User: An arginine sits amid mostly hydrophobic residues at this site on the molybdopterin synthase sulfur carrier subunit. How does this nanobody meet it?

Target: MKLTIKYFASIREQLERDEETVEIDARELTVDALRSTLAARDARSADALRMDRPVRAAVNLEMVTGEFVVREDSEVAFFPPVTGG

Starting nanobody: EVQLVESGGRLVRTGGSLRLSCAASGLTSRSYVLSWFRQAPGKEREVVADILRSGSVTWHADFVKGRFTISRDNAKNTVYLQMNSLKPEDTAVYYCARARIDKGLSADHWGQGTQVTVSS

This is the structural model for those sequences.
Amino acid sequence: MKLTIKYFASIREQLERDEETVEIDARELTVDALRSTLAARDARSADALRMDRPVRAAVNLEMVTGEFVVREDSEVAFFPPVTGG
Amino acid sequence: EVQLVESGGRLVRTGGSLRLSCAASGLTSRSYVLSWFRQAPGKEREVVADILRSGSVTWHADFVKGRFTISRDNAKNTVYLQMNSLKPEDTAVYYCARARIDKGLSADHWGQGTQVTVSS
Repeated sequence: MKLTIKYFASIREQLERDEETVEIDARELTVDALRSTLAARDARSADALRMDRPVRAAVNLEMVTGEFVVREDSEVAFFPPVTGG
Repeated sequence: EVQLVESGGRLVRTGGSLRLSCAASGLTSRSYVLSWFRQAPGKEREVVADILRSGSVTWHADFVKGRFTISRDNAKNTVYLQMNSLKPEDTAVYYCARARIDKGLSADHWGQGTQVTVSS
């Protein structure tokens, strides 16, 4: 399955990237599983996306919980908490 | 154009409860969250909680989890912050804000604020 992943604010800054396309060898997975898969790739990703960090997620511009199931051609975005600007 | 008006701030005693309201208008078709922030004297604004337009997904900062609840009445275009077990450190001006999902959850519209004071 192919996904577009977007990163915002301090997550983008820590990863030094704002977007990537990933291919997952599955038809679907939860947002939490996706986050764990991305975090396992290297030390920087492990720190930026670690599960005890207050990271928010959206799928196709809808905010979701970690239990939400992601499917083919989805856009997944990760954010820190709402900022004051 | 987006307008946000907070109300309900007042003096309450430690351990007390208070509900804040935010009347929202001009919210259009873009995906957004509505948030409560607070700012104590001499401190920076900090996010307290947010809620989707649908009311179905919420978030709360760790320092208020278990004590504050954000909710929404879409028929009235009003967002609420129910504050329980209030402490003196909750004394602040509370602001309602809108943040766009497609802009990384950065607040781009603010109300004028409502003062909450918690006495011992």

Expert: With each chain numbered sequentially, that arginine is R56, and it forms a salt bridge with binder D50. Nearby, the binder covers target L61, M63, F79 and the tail from P81 to G84. All structures and effects on binding here come from modeling, with no experimental test.

User: What does S31F/S106K do in the first round?

Expert: Predicted binding is far weaker. Originally, S31 in CDR1 grazes target L61, and S106 in CDR3 grazes target T83 and G85. The variant has no reliable pose, and neither edit can be blamed alone.

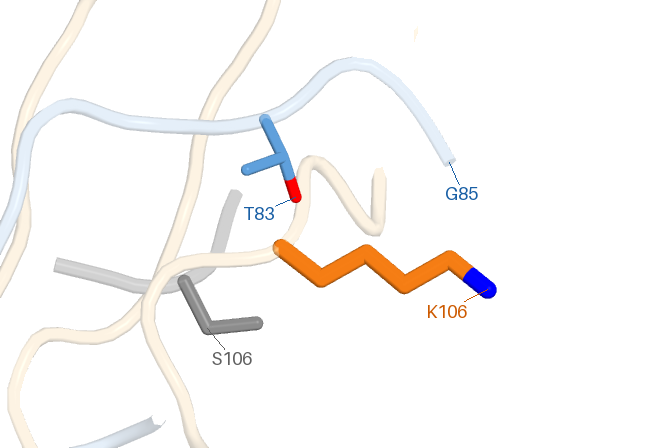
S106K near target T83 and G85, with the old side chain gray, the new one orange and target residues blue. Dashes in these pictures mark polar contacts in a single prediction; the text counts only contacts that most of the models share.

User: And A99I?

Expert: It also gives much weaker predicted binding. This CDR3 alanine just reaches target V82. With isoleucine the binder cannot be placed confidently, perhaps because there is little room here.

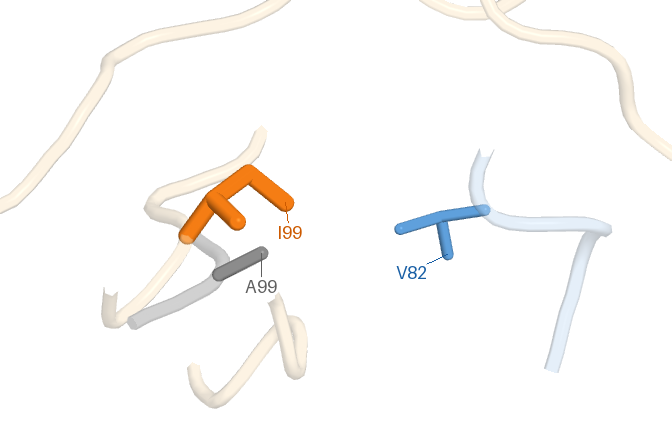
A99I beside target V82.

User: How about I101L?

Expert: Binding is predicted to be far weaker. I101 in CDR3 rests against target L61, M63 and F79, whereas leucine yields no dependable complex. Both are hydrophobic and equal in size, so branching probably matters.

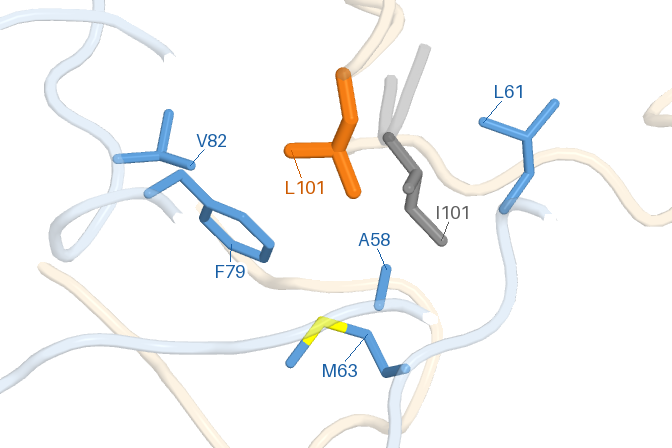
I101L with target A58, L61, M63, F79 and V82.

User: What happens with W59Y?

Expert: Predicted binding becomes much weaker. The CDR2 tryptophan lies against target R56 and P81. Tyrosine leaves the pose uncertain, possibly because its smaller ring cannot cover both.

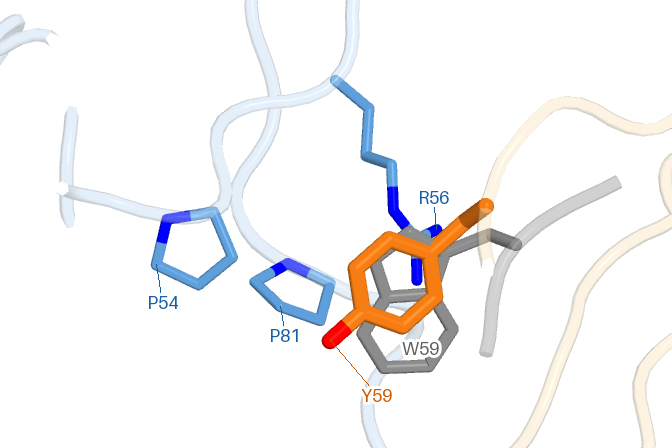
W59Y with target P54, R56 and P81.

User: And S106I?

Expert: Predicted binding is far stronger, and this variant replaces the start as the incumbent. Serine brushes target T83 and G85; isoleucine brushes G84 as well. Such light contacts hardly explain the gain, though a β-branched residue might steady the backbone between binder L105 and A107, which both hydrogen-bond to target T83.

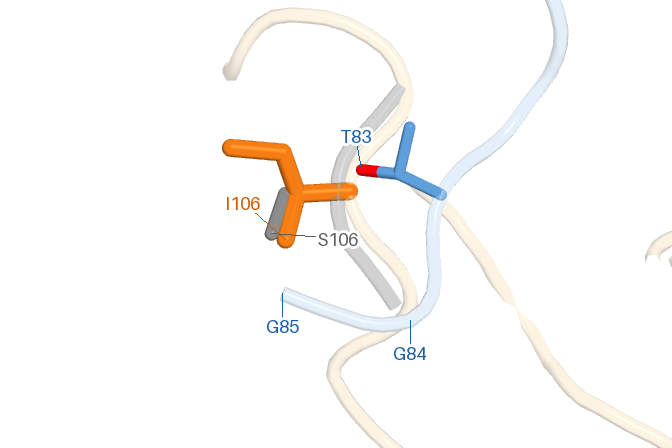
S106I beside target T83, G84 and G85.

User: What does D50E do to that incumbent?

Expert: It makes predicted binding far weaker. The CDR2 aspartate pairs with target R56 and contacts V82. Glutamate keeps the charge but gives no trustworthy pose, suggesting that the acid's reach matters.

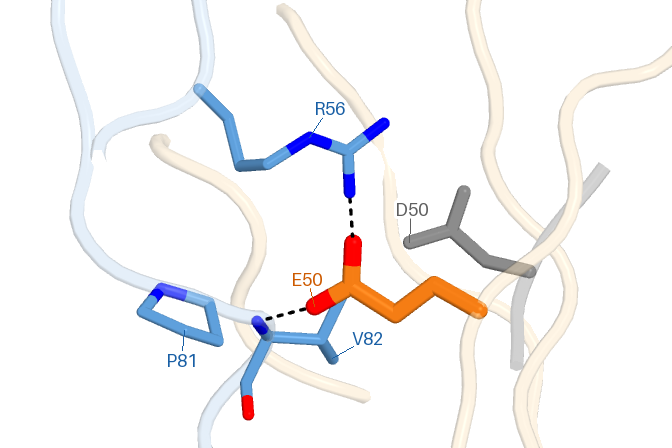
D50E with target R56, P81 and V82.

User: How does S35A/L105I fare?

Expert: Much weaker binding is predicted. Binder S35 only skims target V82, but L105 nestles among R56, M63, F79 and V82 and shares a backbone hydrogen bond with T83. No clear pose emerges afterward. Reshaping that central leucine is a plausible cause, although the edits are not separated.

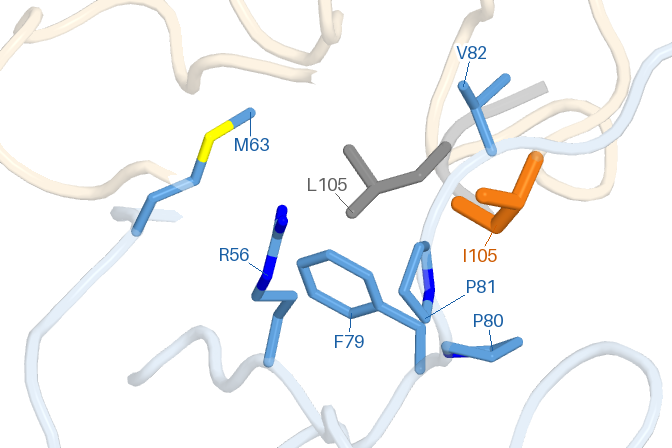
L105I among target R56, M63, F79 and V82.

User: What about L52N/R100S?

Expert: Predicted binding is stronger, so both edits join S106I in the incumbent. In CDR2, N52 touches target M63 more lightly than leucine does, while binder V33 and V57 gain contacts with target M63 and V64, respectively. Binder position 100 makes no lasting contact either way. The gain may reflect the neighbors settling closer.

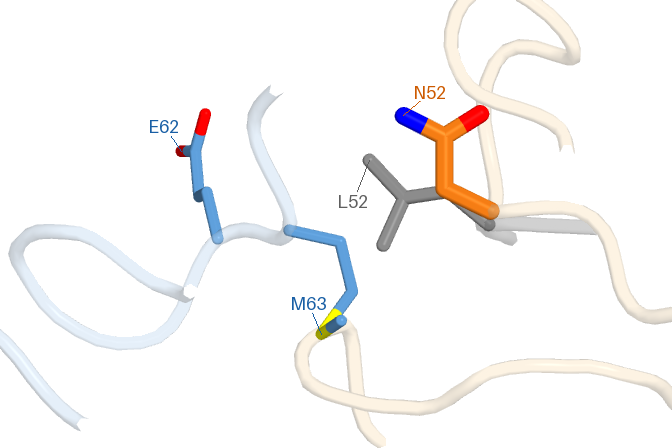
L52N near target E62 and M63.

User: And D102E/G104E?

Expert: This pair has weaker predicted binding. In place of glancing CDR3 contacts, E102 leans on target L61, while E104 contacts target F8, hydrogen-bonds to the A9 backbone and forms a salt bridge with R12. However, binder S31 loses its hydrogen bond to the target L61 backbone. That loss, or the cost of partly burying charges, may outweigh the additions.

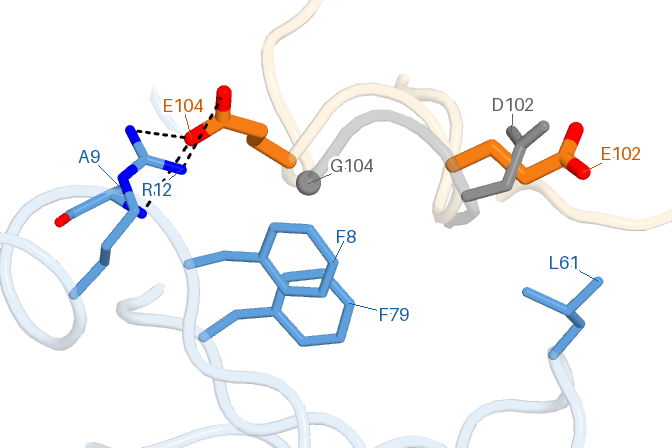
G104E and D102E with target F8, A9, R12, L61 and F79.

User: What comes of V33I/I106E?

Expert: Binding is expected to be weaker. In CDR1, I33 keeps valine's contact with target M63 and adds V82, while E106 grazes target T83 and G85 much as isoleucine does. Binder R53 gains a salt bridge to target E62, but binder I101 leaves E62 and the S31 hydrogen bond disappears. Giving up I106, helpful by itself earlier, may contribute.

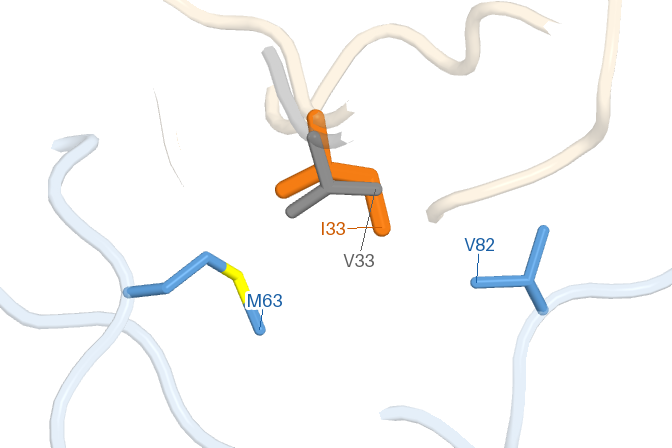
V33I beside target M63 and V82.

User: How does the round with S31V/S100R go?

Expert: Predicted binding comes out stronger, making S31V/L52N/S106I the incumbent. Binder V31 trades serine's hydrogen bond to the target L61 backbone for packing against that leucine, and binder I101 loses touch with target E62. The restored R100 has no consistent target contact. Hydrophobic pairing with L61 could explain the gain, but an indirect effect of the arginine remains possible.

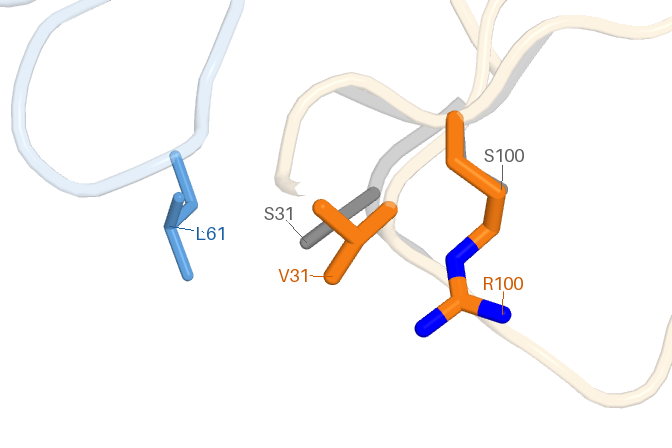
S31V and S100R, shown with target L61.

User: And V33N/S35M?

Expert: The prediction is far weaker binding. Binder V33 sits against target M63, whereas N33 merely brushes it and R56, and M35 loses serine's faint contact with V82. Although binder N52 gains a hydrogen bond to target E62, binder F37, D50 and W59 lose their packing on T83, V82 and P81, respectively. Together the edits seem to loosen the hold on the tail.

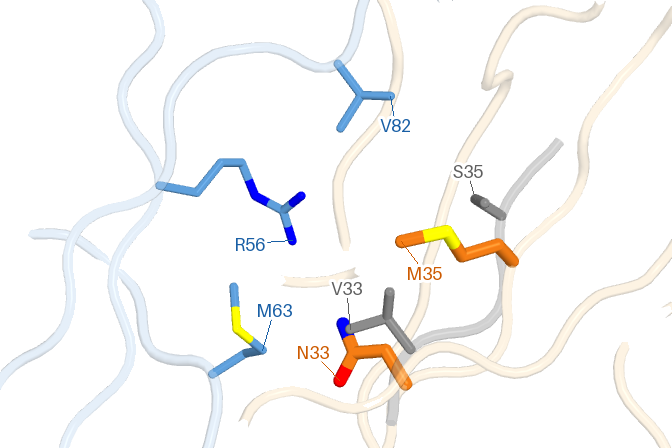
V33N and S35M with target R56, M63 and V82.

User: What does S35F/L105W give?

Expert: Predicted binding is again much weaker. Binder F35 now presses on target V82, and W105 retains M63, F79 and V82 and hydrogen-bonds to the P80 backbone. But position 105 loses target R56, binder D50 loses V82, and the backbone bonds from positions 105 and 107 to target T83 vanish. The added bulk probably displaces the tail.

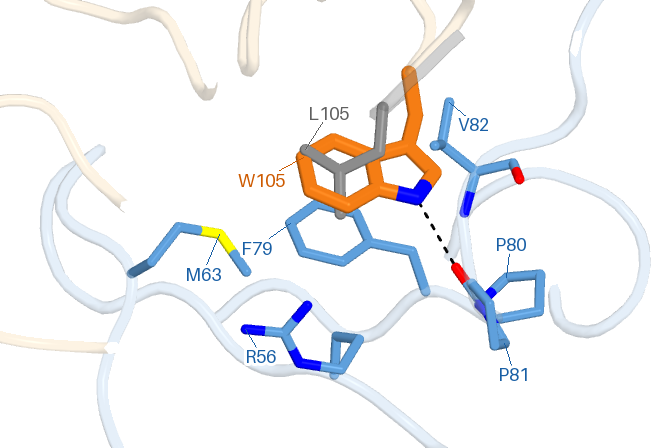
L105W among target R56, M63, F79, P80 and V82.

User: How about V33K/N52G?

Expert: It leaves predicted binding far weaker. In the incumbent, V33 and N52 both rest on target M63, and the variant has no reliable placement. A charge beside that methionine, a missing side chain, or both could be responsible.

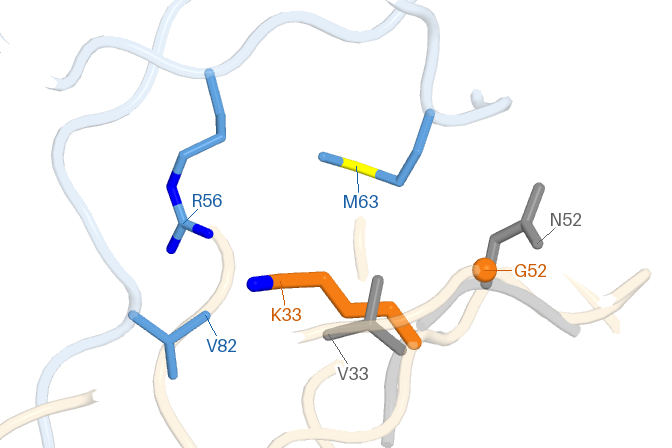
V33K and N52G with target R56, M63 and V82.

User: And S56G/I101M?

Expert: Weaker binding is predicted. Binder position 56 has no stable target contact before or after. M101 keeps target M63 and reaches E62 and F79, but gives up isoleucine's contact with L61. This fits a preference for isoleucine's shape, though glycine might also loosen CDR2.

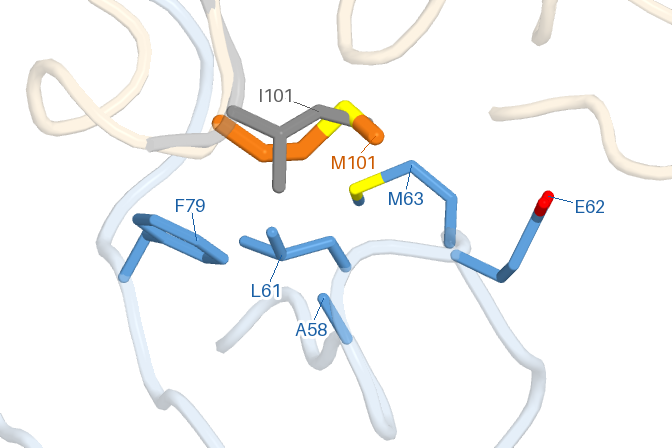
I101M with target A58, L61, E62, M63 and F79.

User: What about W59L?

Expert: Predicted binding is far weaker. Leucine still meets target R56 but, unlike tryptophan, misses P81. Alongside the tyrosine result, this suggests that the broad indole ring matters.

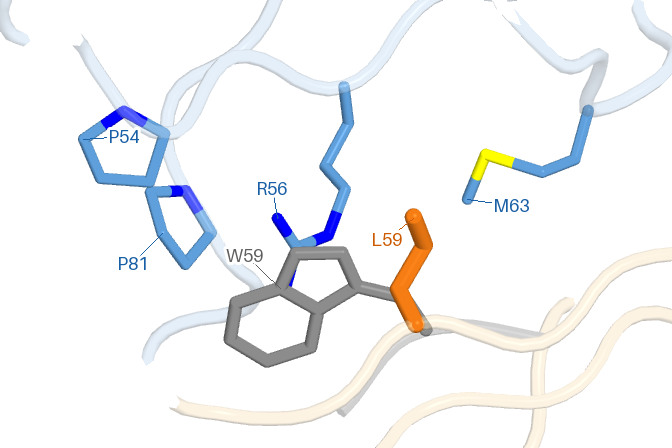
W59L with target P54, R56, M63 and P81.

User: Which design is best overall?

Expert: The incumbent carrying S31V/L52N/S106I, with a confidently modeled interface and far stronger predicted binding than the start.

Its sequence: EVQLVESGGRLVRTGGSLRLSCAASGLTSRVYVLSWFRQAPGKEREVVADINRSGSVTWHADFVKGRFTISRDNAKNTVYLQMNSLKPEDTAVYYCARARIDKGLIADHWGQGTQVTVSS

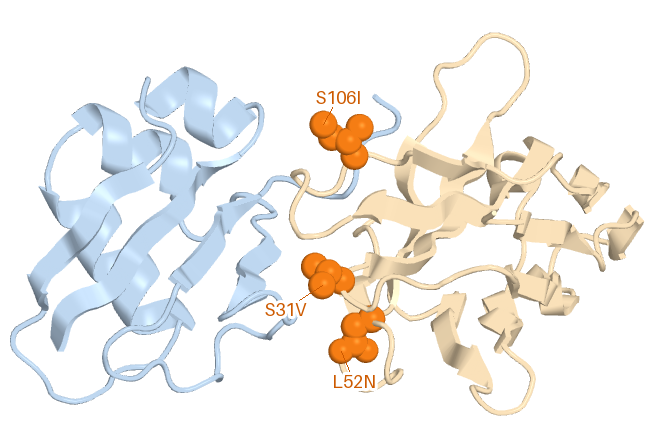
The final complex, with the target pale blue, the binder pale orange and side chains that differ from the start as orange spheres.

User: So what does this target want from a binder?

Expert: Around target R56, the predictions favor a short acid at binder position 50 and a tryptophan at 59 that also reaches P81. Across the hydrophobic patch, they favor isoleucine at 101 and leucine at 105, supported by binder V31, V33, N52 and V57, whose individual contributions are not isolated.

The target's tail is held by backbone hydrogen bonds from binder L105 and A107 and by packing from framework F37 and W110. Isoleucine is strongly favored over serine at binder position 106, despite its light contact.

The predictions argue against even conservative swaps at binder positions 50, 59 and 101, and against extra bulk at 99. Paired edits also caution against polar residues at 33, charges at 106, large residues at 35 and replacing L105. Added contacts or salt bridges do not ensure stronger predicted binding when existing ones are disturbed.